Binding a RelE/ParE family toxin with a nanobody

The surface this nanobody covers is mostly helical, with exposed aromatic and aliphatic side chains among lysines and arginines, and a loop alongside. It belongs to a RelE/ParE family toxin from a type II toxin-antitoxin system of Hymenobacter. All structures and binding effects here are computed rather than measured, and may be mistaken.

Target sequence: MSDSNGQIRSLKIYGDEFWTFYNKQNQKIQDRILWTFRLIREIPVVPEKYLKHLTGTVGLYEIRISAGSDIFRIFCFFDEGRLVIVLNGFQKKTQKTPPNEIERAERLRKQYYEDKAK

Starting nanobody: QVQLVESGGGLVQAGGSLRLSCAASGRTSGIILMGWFRQAPGKEREFVAVVGWDGDDTDYAHSVKGRFTISRDNAKNTVYLQMNSLKPEDTAVYYCAVVIPVGPYRVSMYWGQGTQVTVSS

Backbone model:
Amino acid sequence: MSDSNGQIRSLKIYGDEFWTFYNKQNQKIQDRILWTFRLIREIPVVPEKYLKHLTGTVGLYEIRISAGSDIFRIFCFFDEGRLVIVLNGFQKKTQKTPPNEIERAERLRKQYYEDKAK
Amino acid sequence: QVQLVESGGGLVQAGGSLRLSCAASGRTSGIILMGWFRQAPGKEREFVAVVGWDGDDTDYAHSVKGRFTISRDNAKNTVYLQMNSLKPEDTAVYYCAVVIPVGPYRVSMYWGQGTQVTVSS
């Protein structure tokens, strides 16, 4: 049983790609990531500046982190409505989301469901 | 454990101002972020503002940006919310929150009891 009343959301990191990204970041960015994950777990209406559907995809979302001029994105999706599966993260260097990061997220999601079916 | 005490709420006319304070006491070393949330009657608790350790890493909900200012005084372990140009839609119980690391890759969020802000038209 999660938090009292199964609360807002549970969050799970799938695989190692997110942790590889996380461990490359300085403490300020790491603190912001962990806070944003807590916000997603605790707050019913998460502002789009922190969590937004990725346009052009079926069910991929981006967790949005900024610190000063540095911009980061972490891809995730919802399993069973309340479970947020965190996939990969990257620093955003341009206005356009890199297609290879989207492809990586889709591959990780496919792998997640294949593992779940085992 | 951390204790949070909010103050400064009350009744104010639309267009008015209030300043909320929240003092943290107890095991306050390691607080990385302090923030404010609010919950209006019949609505879900929502994010208002957050500030990082160094005081200049701030962020705001869209609905309050430009009207509210968050700040912190690390010597007093206190976070403030200056609320200007208040609207009836700002009526809510305002909650202070702090974020503390509790292990590798993990943080906990601690909450105050809340202070009522009522904005009359």
């Amino acid at each position: 049983m999660s938090d009292s009343n199964g609360q807002i959301r549970s969050l799970k990191i799938y695989g190692d790609e997110f942790w590889t990204f996380y461990n490359k970041q300085n403490q300020k960015i790491q603190d912001r990531i962990l806070w944003t994950f807590r916000l997603i777990r605790e707050i019913p209406v998460v502002p789009e500046k922190y969590l937004k559907h990725l346009t052009g995809t079926v069910g991929l979302y981006e967790i949005r982190i900024s610190a000063g001029s540095d911009i980061f994105r972490i891809f995730c999706f919802f399993d069973e409505g309340r479970l947020v599966i965190v996939l990969n993260g990257f620093q955003k260097k341009t206005q356009k989301t890199p297609p290879n990061e989207i492809e990586r997220a889709e591959r990780l999601r496919k792998q997640y469901y294949e593992d779940k079916a085992k | 454990q951390v204790q949070l005490v909010e103050s400064g709420g009350g009744l104010v006319q639309a267009g008015g101002s209030l300043r909320l304070s929240c003092a943290a006491s107890g095991r306050t070393s390691g607080i990385i972020l302090m923030g404010w949330f609010r919950q209006a009657p019949g609505k879900e608790r929502e994010f208002v503002a957050v500030v990082g350790w160094d005081g200049d890493d701030t962020d705001y909900a869209h609905s309050v940006k430009g009207r509210f200012t968050i700040s912190r005084d690390n010597a007093k372990n206190t976070v403030y919310l200056q609320m200007n140009s208040l609207k009836p839609e700002d009526t809510a119980v305002y909650y202070c929150a702090v974020v503390i690391p509790v292990g590798p890759y993990r943080v906990s969020m601690y909450w105050g009891q809340g202070t009522q802000v009522t904005v009359s038209s």

Numbering is sequential along each chain and follows no antibody scheme. At the start, binder L33, V50 and V99 gather around target W35. In CDR2, binder D54, D57 and D59 pair with target K28, R32 and K49. In CDR3, binder Y105 lies against target W19 and Y22, V107 against target L34, and M109 against target R38. The framework covers target L39, I43, P44, P47 and Y50.

Each variant carries mutations made in the template, the best nanobody so far, which is initially the starting sequence.

Variant 1. Y to S at position 105 with S to W at position 108 greatly reduces predicted binding. Binder Y105 rests on target W19 and Y22 and hydrogen-bonds to N23, whereas binder S108 has no lasting contact. The variant cannot be placed reliably on the target, and either CDR3 mutation could be responsible.

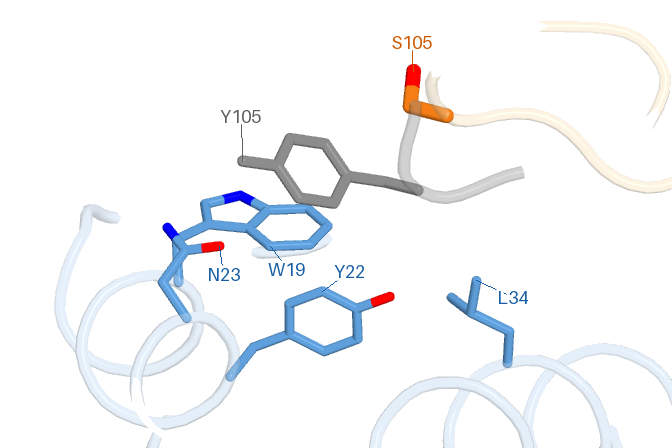
Y to S at position 105, overlaid on the template's pose, with the old side chain gray, the new one orange, and target W19, Y22 and N23 blue. The close-ups each come from a single predicted structure, whose polar contacts are dashed; the text goes by what most predictions agree on, which may be fewer bonds.

Variant 2. L to I at position 33 with M to E at position 109 gives a much poorer predicted binder. In the template, L33 of CDR1 touches target W35 and M109 touches target R38. No dependable binding mode emerges, so putting an acid near an arginine is not enough in this combination.

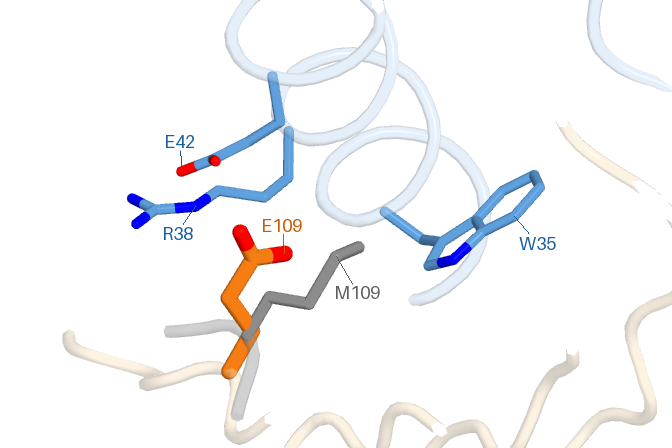
M to E at position 109, overlaid on the template's pose near target W35, R38 and E42.

Variant 3. D to E at position 59 with Y to E at position 105 is predicted to destabilize the complex severely. Binder D59 forms a salt bridge with target K49 and a hydrogen bond with Y50. One mutation lengthens that acid, while the other brings charge to the aromatic patch at target W19. The pose becomes uncertain, and their effects cannot be separated.

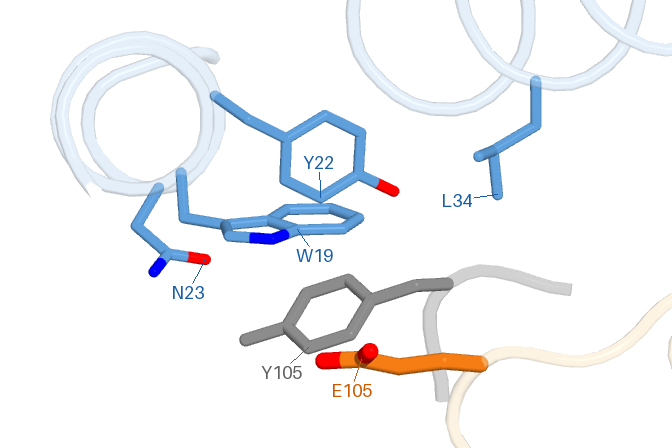
Y to E at position 105, overlaid on the template's pose near target W19, Y22 and N23.

Variant 4. P to S at position 104 with R to S at position 106 leaves predicted binding essentially unchanged. Binder S104 gains a backbone hydrogen bond to target Y22, where proline has no steady contact, and position 106 still only grazes target L34. The added bond brings no net benefit, and the template stays.

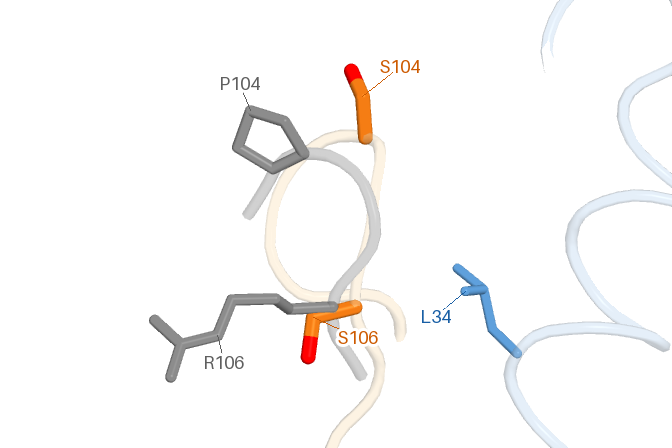
P to S at position 104 and R to S at position 106, with target L34.

Variant 5. D to G at position 59 sharply reduces predicted binding. Glycine removes the carboxylate that engages target K49 and Y50, and the nanobody has no well-defined placement. These polar contacts probably anchor CDR2, although extra backbone flexibility may also contribute.

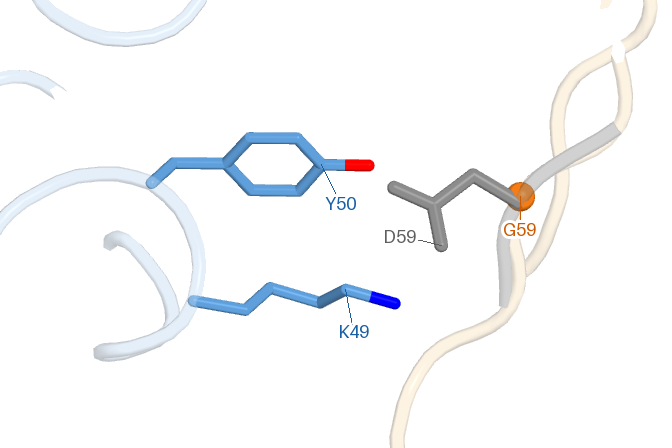
D to G at position 59, overlaid on the template's pose beside target K49 and Y50.

Variant 6. V to Y at position 107 makes a far poorer predicted binder. Binder V107 sits against target L34 and makes a backbone hydrogen bond with R38. With tyrosine the docking is unreliable, perhaps because a large ring cannot fit where the backbone approaches the helix so closely.

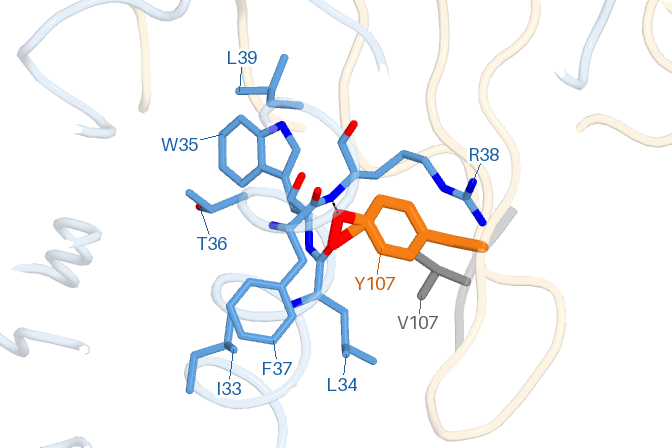
V to Y at position 107, with target L34, W35 and R38.

Variant 7. With V to L at position 99, predicted binding is about the same. Both side chains meet target W35 from CDR3, but binder F47 loses its packing against target P47, as does binder D59 against target K49. The larger side chain seems tolerated without advantage and is not kept.

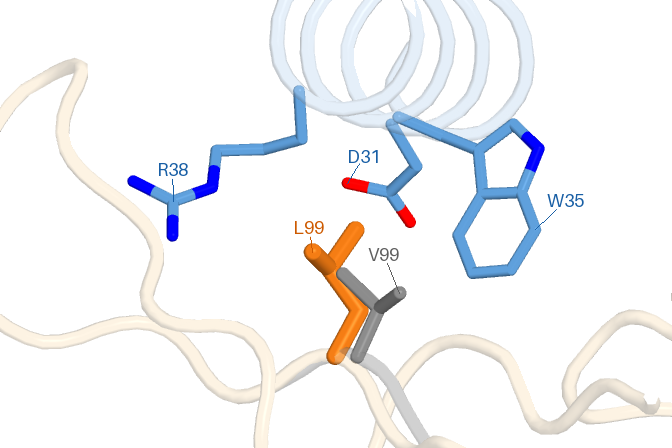
V to L at position 99, with target D31, W35 and R38.

Variant 8. Y to L at position 105 reduces predicted binding. Leucine is hydrophobic but lacks the ring that covers target W19 and Y22 and the hydroxyl that could bond to N23. No trustworthy pose results, suggesting that hydrophobicity alone is insufficient here.

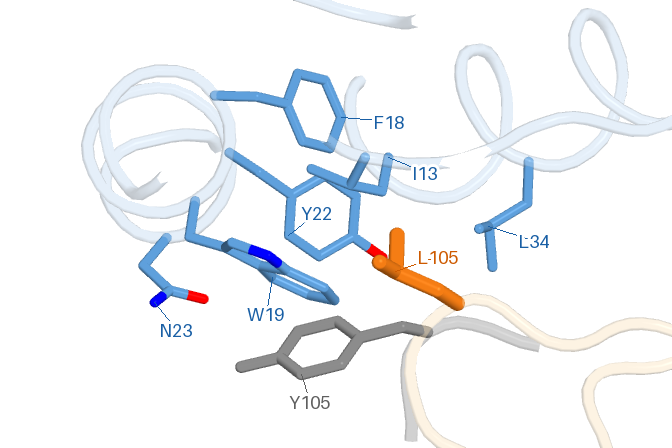
Y to L at position 105, with target W19, Y22 and N23.

Variant 9. Y to S at position 105, on its own, is predicted to destabilize the complex. Serine is probably too short to reach across target W19 and Y22, and the binding mode is unresolved. The loss is smaller than in variant 1, which suggests that the tryptophan at binder position 108 adds harm there.

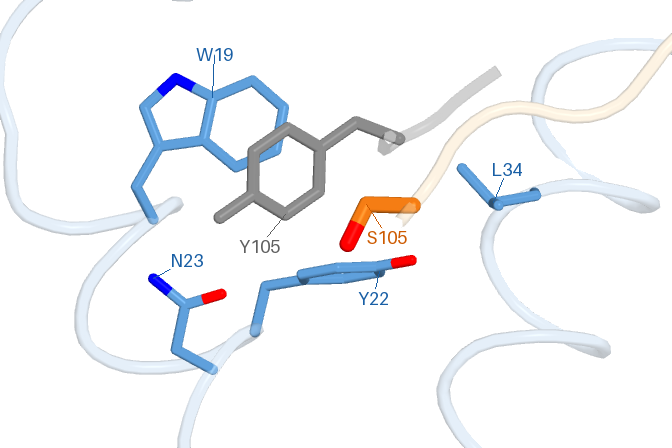
Y to S at position 105, with target W19, Y22, N23 and L34.

Variant 10. V to D at position 107 strongly reduces predicted binding. A charged group replaces the nonpolar contact with target L34, and the model finds no convincing arrangement. Burying an acid is probably costly; together with variant 6, this points to a site for a compact hydrophobic residue.

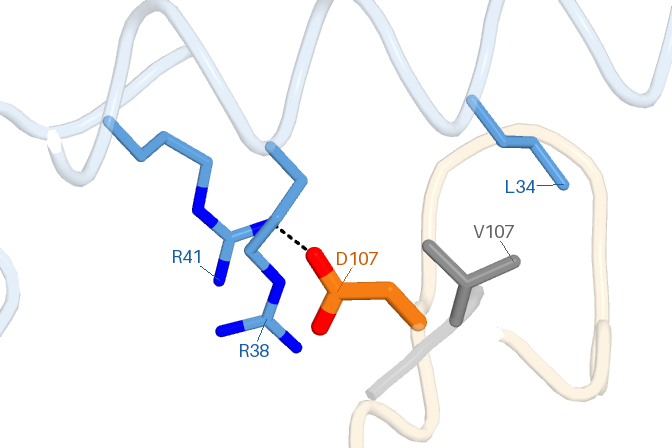
V to D at position 107, with target L34, R38 and R41.

Variant 11. D to E at position 59 with M to W at position 109 yields a much poorer predicted binder. Both enlarge residues already in contact, the first with target K49 and Y50, the second with target R38. Crowding is plausible, but there is no reliable pose to show it, and neither mutation is isolated.

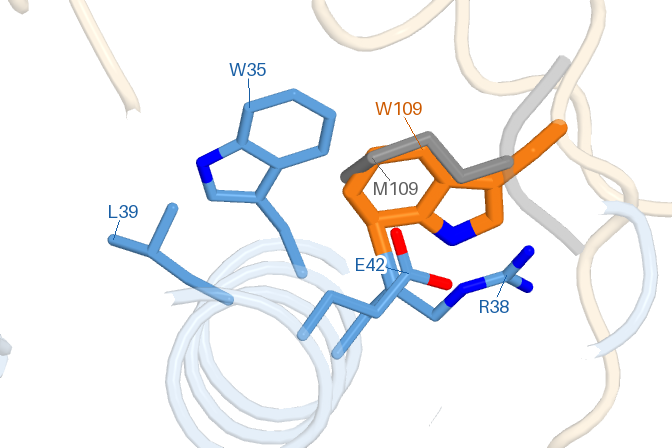
M to W at position 109, with target W35, R38, L39 and E42.

Variant 12. D to Q at position 57 is predicted to destabilize the complex greatly. Binder D57 holds target R32 through a salt bridge and a backbone hydrogen bond. Glutamine is longer and neutral, and the variant's placement is doubtful, so charge, short reach or both appear to matter.

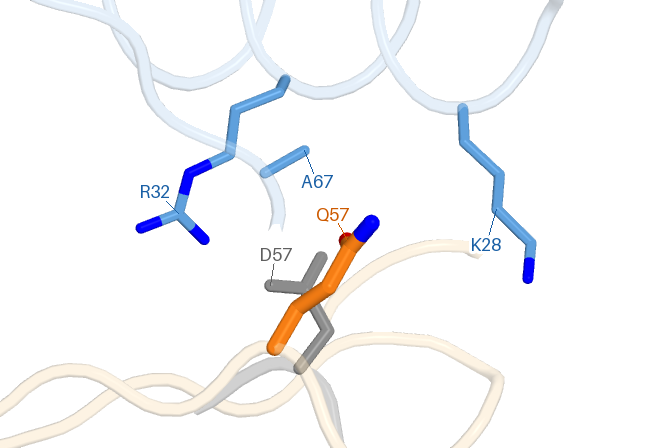
D to Q at position 57, with target K28 and R32.

Variant 13. G to S at position 103 with P to R at position 104 improves predicted binding. Neither original residue has a steady contact, nor does S103. Binder R104, however, makes a backbone hydrogen bond to target Y22 and also bonds to N23, while binder S108 gains a hydrogen bond to target D3. The contacts point toward arginine, though serine could help shape the loop. Both mutations enter the template.

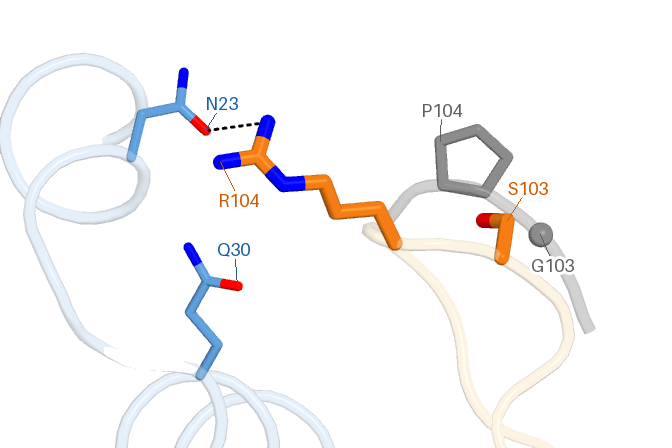
G to S at position 103 and P to R at position 104, with target N23 and Q30.

Variant 14. After Y to D at position 105, predicted binding is greatly reduced. The ring that lies on target W19 and Y22 is gone, and no clear pose remains. A short, charged side chain probably suits this aromatic surface especially badly.

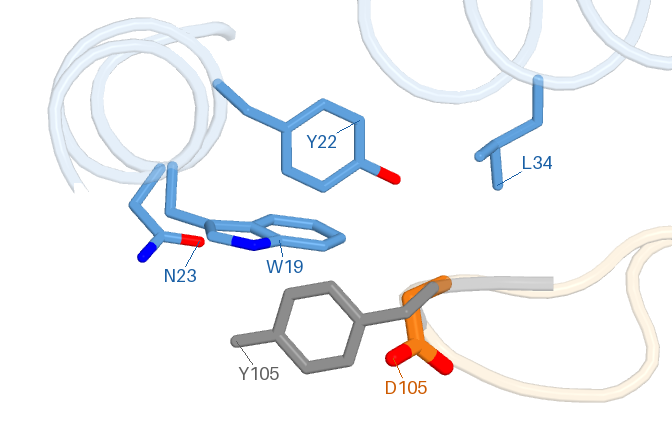
Y to D at position 105, with target W19, Y22 and N23.

Variant 15. R to S at position 104 produces a poorer predicted binder. The backbone bond to target Y22 survives, but the bond to target N23 disappears, along with that between binder S108 and target D3. Because S103 is retained, this comparison isolates a benefit from arginine, plausibly its longer polar reach.

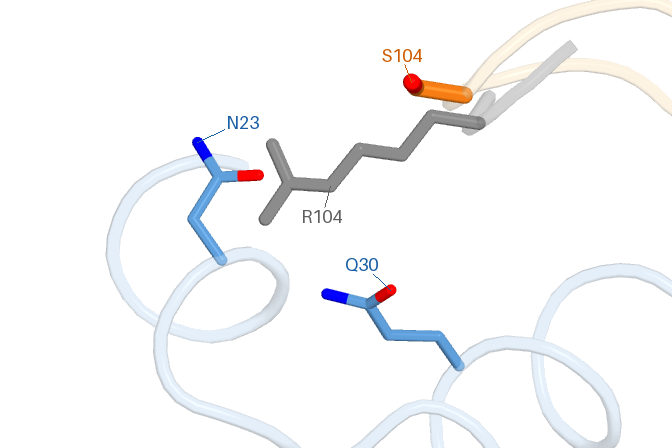
R to S at position 104, with target N23 and Q30.

Variant 16. Y to R at position 105 leaves predicted binding roughly unchanged. Arginine keeps contact with target W19 while giving up Y22 and N23. Its long chain and flat cationic end may lie against tryptophan in a way that leucine, serine and aspartate cannot. The template retains tyrosine.

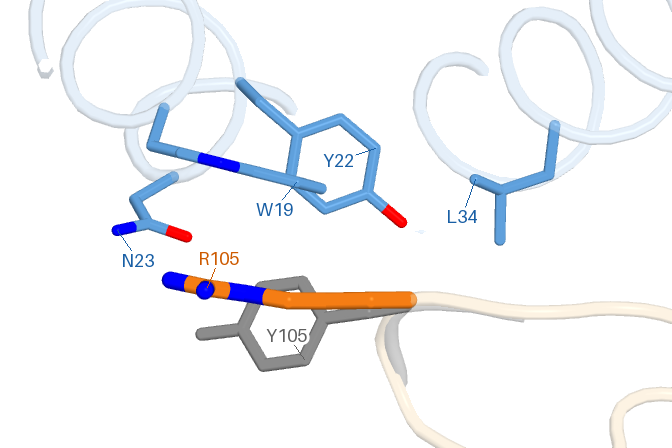
Y to R at position 105, with target W19, Y22 and N23.

Variant 17. Y to S at position 105 with M to Q at position 109 reduces predicted binding by a wide margin. Besides losing the tyrosine ring, the variant puts a polar amide where M109 now lies against target W35 and R38, and it has no secure pose. The drop exceeds that of variant 9, hinting that methionine matters, although the templates differ.

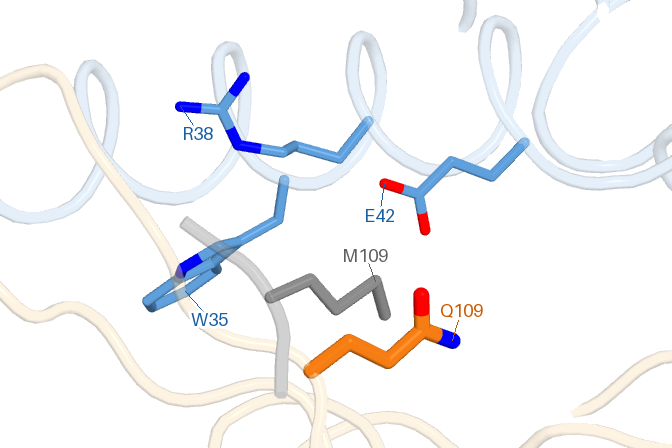
M to Q at position 109, with target W35, R38 and E42.

Variant 18. R to D at position 106 is predicted to stabilize the complex. The arginine only brushes target L34, whereas aspartate forms a salt bridge with target R41. Reversing the charge beside this basic helix apparently outweighs losing the bond between binder S108 and target D3. The mutation is carried forward.

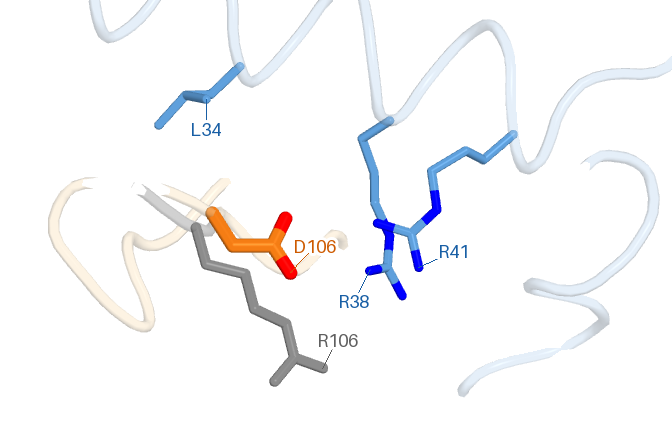
R to D at position 106, with target L34, R38 and R41.

Variant 19. G to W at position 52 gives a better predicted binder. Glycine in CDR2 scarcely reaches target R32, while tryptophan rests against both R32 and W35, probably filling unused space. Binder D57 also gains packing against target R32, although binder D54 loses its salt bridge to target K28. This mutation is kept.

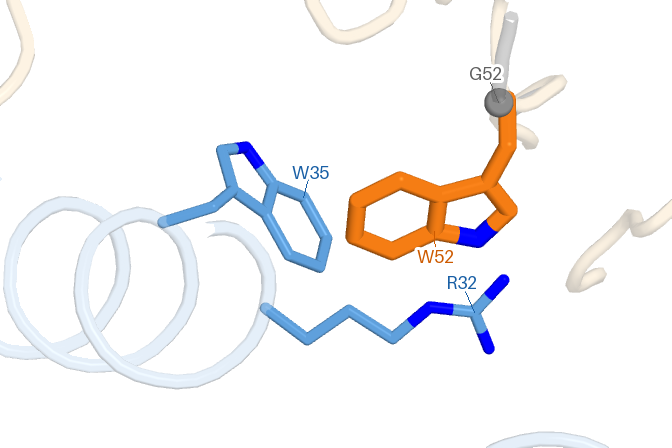
G to W at position 52, with target R32 and W35.

Variant 19 is the best design overall, combining W52, S103, R104 and D106. It is a far better predicted binder than the starting nanobody, and its interface is modelled with confidence.

Final nanobody: QVQLVESGGGLVQAGGSLRLSCAASGRTSGIILMGWFRQAPGKEREFVAVVWWDGDDTDYAHSVKGRFTISRDNAKNTVYLQMNSLKPEDTAVYYCAVVIPVSRYDVSMYWGQGTQVTVSS

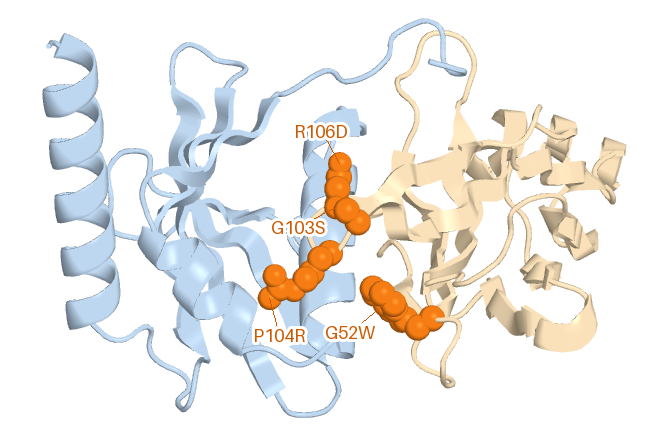
The final complex, with the target pale blue, the binder pale orange, and side chains that differ from the start as orange spheres.

The predictions favor a hydrophobic center bordered by acids. Binder L33, V50, W52 and V99 surround target W35, with a large aromatic preferred over glycine at 52. A compact nonpolar V107 meets target L34, and M109 lies against target R38, though position 109 is never changed alone. Framework F37, F47 and W111 extend the hydrophobic contact, but their importance is untested.

Around this center, the predictions favor aspartates. In the final model, binder D57 pairs with target K28 and R32, binder D106 pairs with target R38 and R41, and binder D59 hydrogen-bonds to target Y50. At the patch formed by target W19, Y22 and N23, they favor arginine at binder position 104 and tyrosine or arginine at 105.

The changes to avoid, on these predictions, are removing the acid at binder position 57 or 59, placing serine, leucine or an acid at 105, and putting a bulky ring or an acid at 107. Placement matters even on a basic surface: aspartate improves predicted binding at 106 and greatly reduces it at either neighboring position.